The starting design is a 76-residue minibinder that rests its first and third helices against a helical face of ClpS, from an unclassified member of the Flavobacteriaceae. All structures are models, and each variant's effect on binding is computed rather than measured.

Target sequence: MVIRSLYKKIDFSTNPKVNPEDERQPIVKTERKHELILFNDEVNTFDYVTKTLMAVCDHTFIQAQQCTYIVHFSGKCVVKTGSISDLESRCIRLLDAGLTAEIV

Starting binder sequence: SNNVDVEAIQQAAYEIMSAFMNGEPMDLDENIRKLRELIAELEAAPEQTQEVRDNIEWVKFILRILKGEKAKREAQ

Predicted structure:
């Protein structure tokens, strides 16, 4: 049973390194990294979900298959990380495709 | 070229994975043998590119899934 190892994603939770000597960074609202999560459903086939992830989340064929498997057996999978603005458009597209997704 | 048809191997592994995920009846021992052959073909490629290595890991993942299912059925 190695499902946990399949859930490992590139960790974007690390904050930018704060250097006390370099406080001159512009005052920009820095969006924290968000996660686009796909949830299992019992309507869509393995092929449909896999193809949709490739189109919407820019997954390779392998990535999409991995995420689709994880969603099926574990109930959910993080399919993309990034800014809220980028993920909102992708989330809408997943919802329009008939999938169940949310941003956290 | 690298003398390995990665796309054909991806398609063959995908068909096994898709059949498994769709609940289609399958001969687990035969498909485990096929996956091992696909891994051996990838490992024999003269150039171990990142694409070849990624496919080895993916086919090994499918192999692990089928082996787990076989063990589960034997325990029932």
């Amino acid at each position: 049973m190695v499902i946990r190892s399949l859930y490992k994603k590139i960790d974007f939770s690390t904050n930018p390194k704060v250097n006390p000597e370099d406080e001159r960074q512009p005052i920009v609202k820095t969006e924290r990294k968000h996660e686009l999560i796909l949830f299992n459903d019992e309507v869509n086939t393995f092929d449909y979900v896999t193809k949709t992830l490739m189109a919407v989340c820019d997954h390779t064929f392998i990535q999409a298959q991995q995420c689709t498997y994880i969603v099926h057996f574990s109930g959910k999978c993080v399919v993309k990380t990034g800014s809220i603005s980028d993920l909102e458009s992708r989330c809408i597209r997943l919802l329009d495709a008939g999938l169940t997704a949310e941003i956290v | 070229s690298n003398n390995v048809d990665v796309e054909a191997i991806q398609q063959a592994a995908y068909e096994i994975m898709s059949a498994f995920m769709n609940g289609e009846p399958m001969d687990l021992d035969e498909n485990i043998r096929k996956l091992r052959e696909l891994i051996a073909e990838l490992e024999a490629a003269p150039e171990q590119t990142q694409e070849v290595r990624d496919n080895i890991e993916w086919v090994k993942f499918i192999l692990r899934i089928l082996k787990g299912e076989k063990a589960k059925r034997e325990a029932q």

From binder helix 1, Tyr14 lies against the target's Phe46, Phe61 and Gln65 and hydrogen-bonds to its Asp47. Binder Met17 and Met21 both meet target Phe46 and Tyr69, with Met21 also reaching His72 and Phe73. From helix 3, Trp58 covers target Ile62, Gln65 and Gln66, while the binder's Phe61 and Ile65 lean on Tyr69. Each variant is compared with the incumbent, the best design so far, and substitutions always refer to the binder.

Combining Q11R, M17F and I65L gives what is expected to be a much weaker binder. Gln11 has no lasting target contact, but Met17 and Ile65 both adjoin target Tyr69, where a rigid ring or a differently branched chain may fit poorly. The variant has no reliable modelled pose, and no single substitution can be blamed.

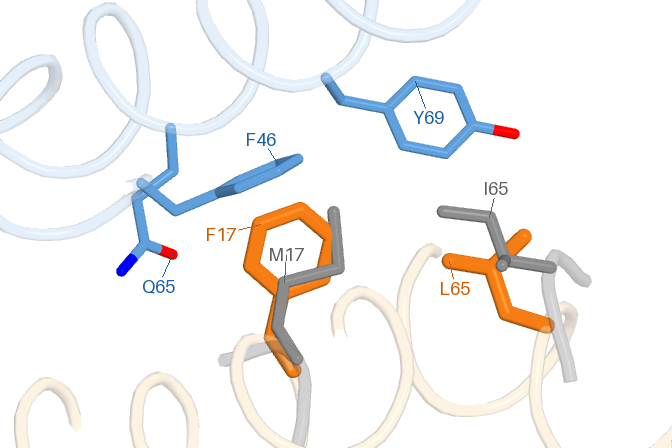
M17F and I65L beside target Phe46, Gln65 and Tyr69, with old side chains in gray, new ones in orange and target residues in blue. These views use one predicted model apiece and draw its polar contacts as dashes; the text counts only contacts that most of the models share.

M17L alone leaves predicted affinity about the same. Leucine keeps methionine's contact with target Phe46 but loses Tyr69, suggesting that this position can spare the longer reach. The incumbent retains Met17.

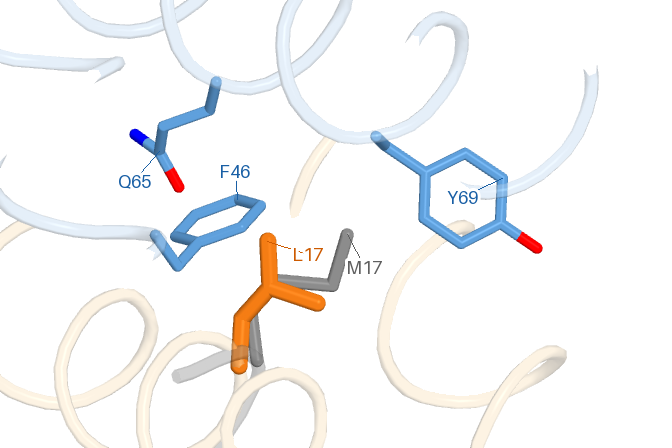
M17L with target Phe46, Gln65 and Tyr69.

A variant with Q11E, Y14W and M17F is predicted to bind far worse, with no dependable placement on the target. Tryptophan removes the hydroxyl that Tyr14 offers target Asp47, and two larger rings may crowd the space around Phe46. M17F is common to both setbacks, but neither isolates it.

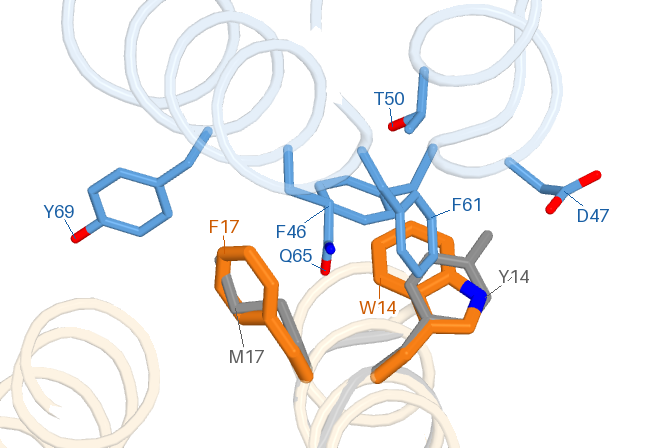
Y14W and M17F overlaid on the earlier pose, near target Phe46, Asp47, Phe61 and Tyr69.

W58Y is predicted to stabilize the complex. Tyrosine keeps tryptophan's contacts with target Ile62 and Gln65 and adds a hydrogen bond to Gln65. It gives up target Gln66, which the binder's Phe61 now touches. A smaller ring with a polar tip seems to suit this mix of hydrocarbon and amide, and the variant becomes the incumbent.

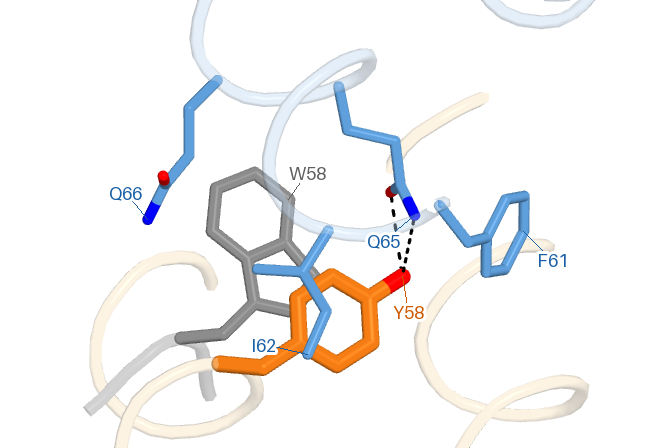
W58Y with target Phe61, Ile62, Gln65 and Gln66.

With F61L, predicted affinity decreases sharply. The binder's phenylalanine spans target Gln66 and Tyr69, whereas the leucine variant cannot be placed with confidence. Leucine is also hydrophobic, so the missing property is probably the ring's reach or flat face.

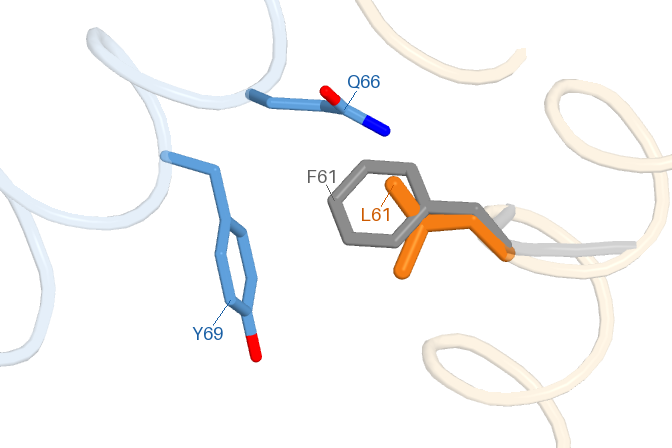
F61L overlaid on the earlier pose, beside target Gln66 and Tyr69.

F61V is likewise expected to be a far weaker binder, again without a trustworthy pose. Valine is shorter still, and presumably cannot fill the ring's place against target Gln66 and Tyr69.

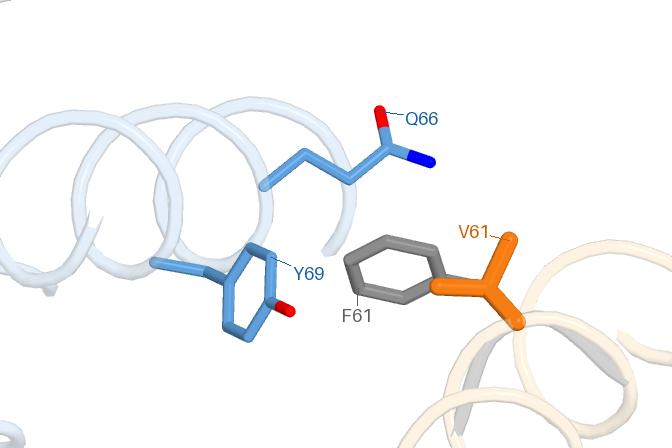
F61V overlaid on the earlier pose, next to target Gln66 and Tyr69.

The Q10V variant is predicted to bind worse. Both glutamine and valine touch the target's Phe61, so the contacts do not explain the loss. Valine's lower preference for helices is one possible cause.

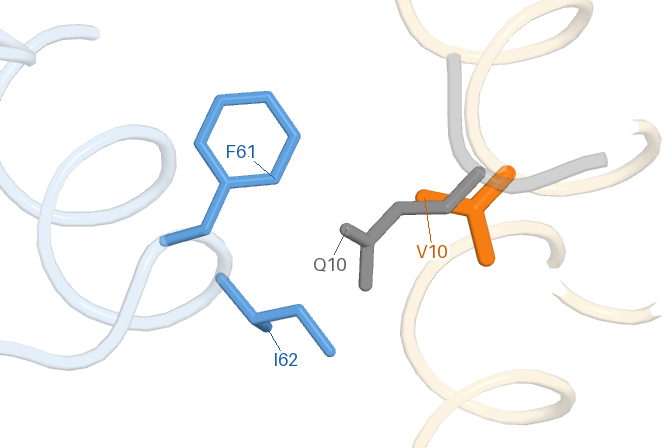
Q10V with target Phe61 and Ile62.

Together, Y14N, N22L and F61I are predicted to destabilize the complex severely, and no convincing pose emerges. Binder Asn22 only grazes target Phe46, but the other substitutions remove two rings, one by target Asp47, Phe61 and Gln65 and one by Gln66 and Tyr69. The result fits the earlier losses at binder position 61, though the effects cannot be separated.

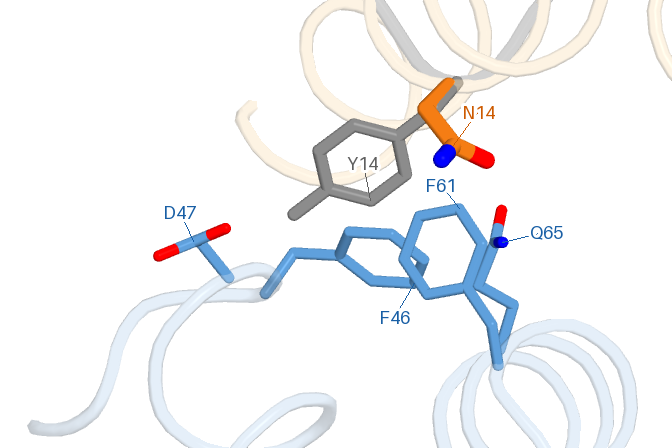
Y14N overlaid on the earlier pose, among target Phe46, Asp47, Phe61 and Gln65.

Predicted affinity decreases steeply with Y14E alone. Tyrosine hydrogen-bonds to target Asp47 and lies against target Phe61 and Gln65. The variant's pose is uncertain, but glutamate would remove the ring and bring a negative charge near Asp47, plausibly replacing a hydrogen bond with repulsion.

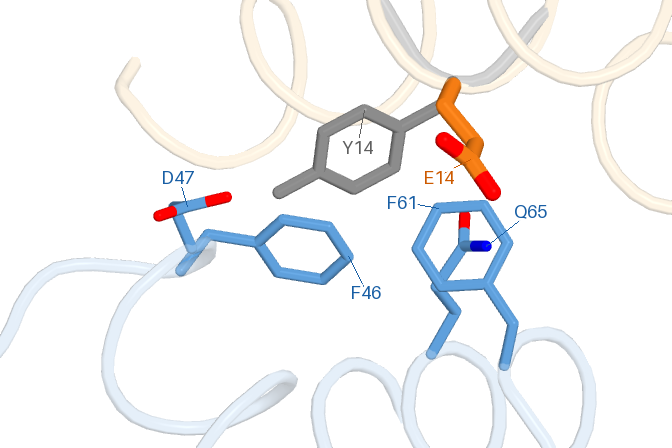
Y14E overlaid on the earlier pose, near target Phe46, Asp47, Phe61 and Gln65.

Y14A is expected to be a weaker binder, though by a smaller margin than Y14E. Alanine still touches target Phe61 but loses Gln65 and the bond to Asp47. Other binder residues pick up contacts: Gln10 with target Ile62, Met17 with Gln65, and Asn22 through a hydrogen bond to Asp47. These apparently fall short of replacing tyrosine, and the milder loss suggests that glutamate carries a penalty beyond the missing ring.

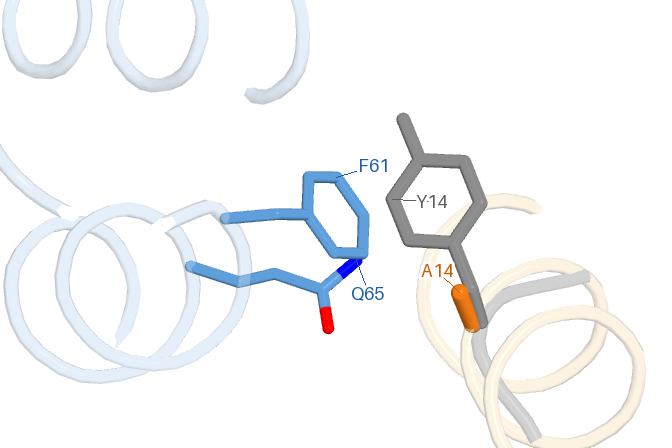
Y14A with target Phe61 and Gln65, the old binder overlaid on the new pose.

The combination of Q10L, Y14V and M21L is predicted to bind much worse and yields no credible pose. It alters Gln10 beside target Phe61, removes Tyr14's ring and hydroxyl, and shortens the methionine that reaches target Phe46, Tyr69, His72 and Phe73. Losing Tyr14 could be enough, so this says little about leucine at either other position.

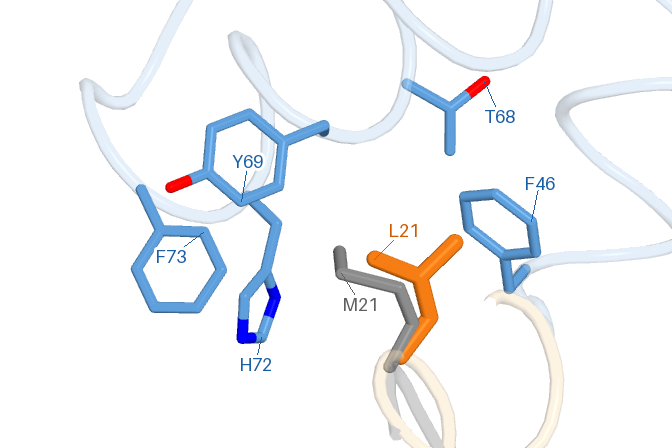
M21L overlaid on the earlier pose, among target Phe46, Tyr69, His72 and Phe73.

E37R makes no appreciable difference to predicted binding. The position is on binder helix 2, and neither side chain holds a contact with the target, which probably explains why reversing the charge matters so little. Glu37 stays.

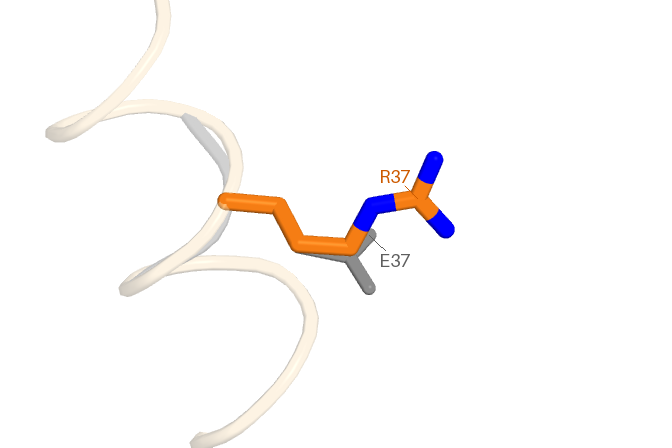
E37R, the old binder overlaid on the new pose, with no target residue close enough to draw.

With F61W, predicted affinity increases greatly. Tryptophan preserves phenylalanine's contacts with target Gln66 and Tyr69 and extends to Gln65. Set against the leucine and valine results, this suggests that the site rewards a broad, flat surface able to lie across both glutamines and the tyrosine. This variant, carrying Tyr58 and Trp61, is the new incumbent.

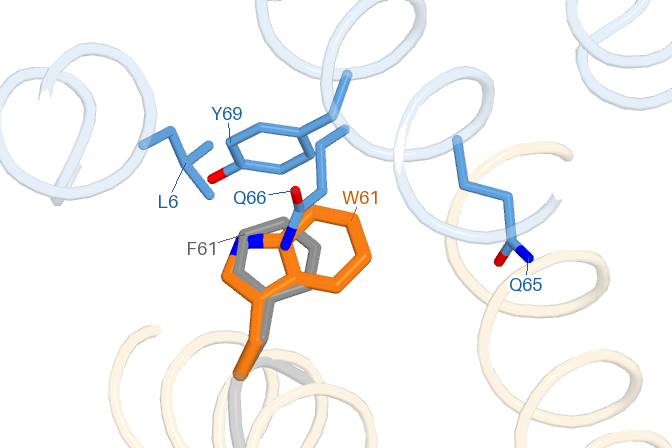
F61W with target Leu6, Gln65, Gln66 and Tyr69, the old binder overlaid on the new pose.

Adding E15P, S18K and K34E is predicted to stabilize the complex further, and all three are carried forward. Ser18 only brushes target Phe46, whereas lysine settles against it, probably through its long hydrocarbon stem. Binder positions 15 and 34 have no persistent target contact before or after. Lys18 is the most visible explanation, but it is not tested alone, and proline, which usually strains a helix, is not shown to help.

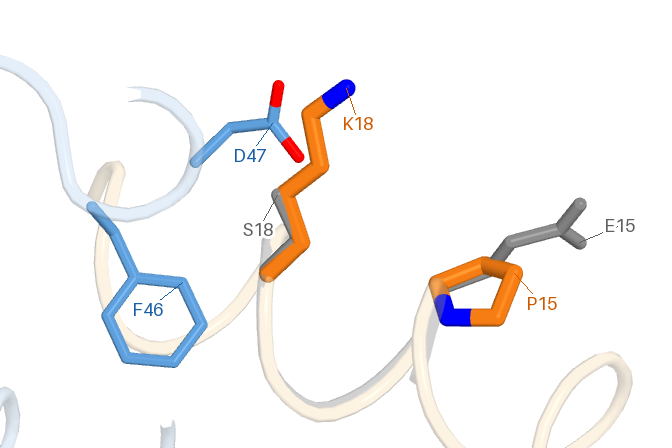
S18K and E15P with target Phe46 and Asp47.

A variant bearing Y14M, M17N and N55S is expected to be a much weaker binder, and its position on the target is unresolved. Methionine cannot reproduce Tyr14's hydrogen bond to target Asp47, and asparagine puts a short polar group where Met17 meets target Phe46 and Tyr69. Either could hurt, and a contribution from binder position 55, at the fringe of target Ile62, cannot be excluded.

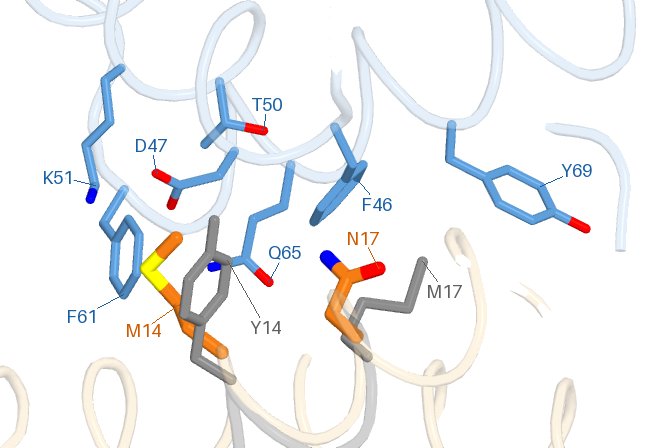
Y14M and M17N overlaid on the earlier pose, near target Phe46, Asp47, Phe61 and Tyr69.

N55E is predicted to bind worse. Asparagine and glutamate each make only glancing contact with target Ile62, leaving the decline unexplained by contacts. The incumbent stands.

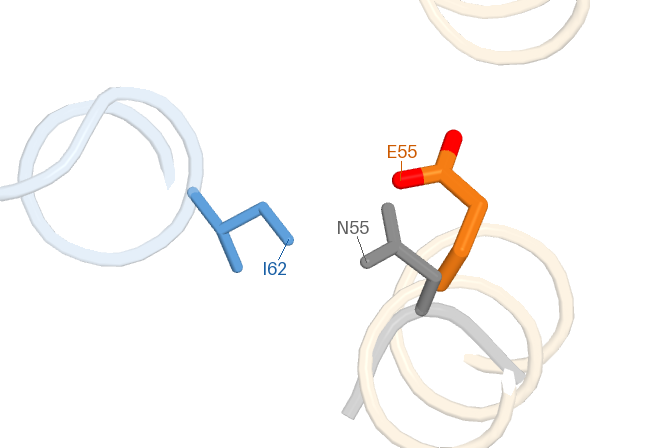
N55E beside target Ile62.

The best design overall carries E15P, S18K, K34E, W58Y and F61W. It is predicted to bind far better than the start, with a confidently modelled interface in which binder Trp61 also reaches Ile3 in a target loop and binder Phe20 meets target Phe73.

Final binder sequence: SNNVDVEAIQQAAYPIMKAFMNGEPMDLDENIRELRELIAELEAAPEQTQEVRDNIEYVKWILRILKGEKAKREAQ

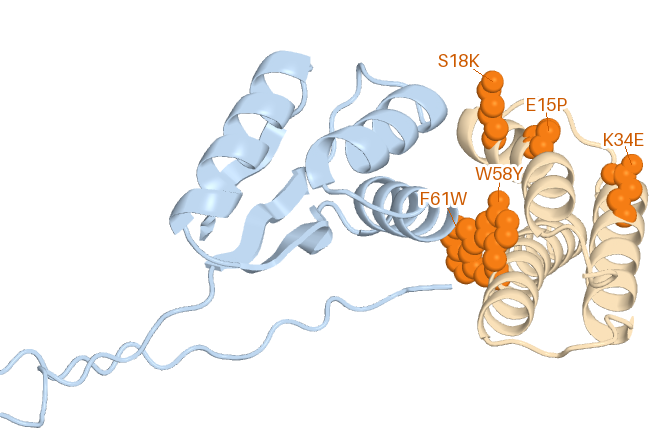
The final complex, with the target in pale blue, the binder in pale orange and side chains that differ from the start as orange spheres.

For this target, the predictions favor aromatic side chains at three binder positions: tryptophan at 61 across target Gln65, Gln66 and Tyr69, tyrosine at 58 against Ile62 and hydrogen-bonded to Gln65, and tyrosine at 14 joining a bond to Asp47 with packing on the target's Phe46, Phe61 and Gln65. Hydrophobic support comes from methionine or leucine at binder position 17, and from Met21 and Ile65, neither of which is varied alone. Lys18 against target Phe46 is worth keeping, though its own contribution is uncertain. The predictions argue against leucine or valine at binder position 61, alanine or especially glutamate at 14, valine at 10 and glutamate at 55, and they give reason for caution with phenylalanine at 17.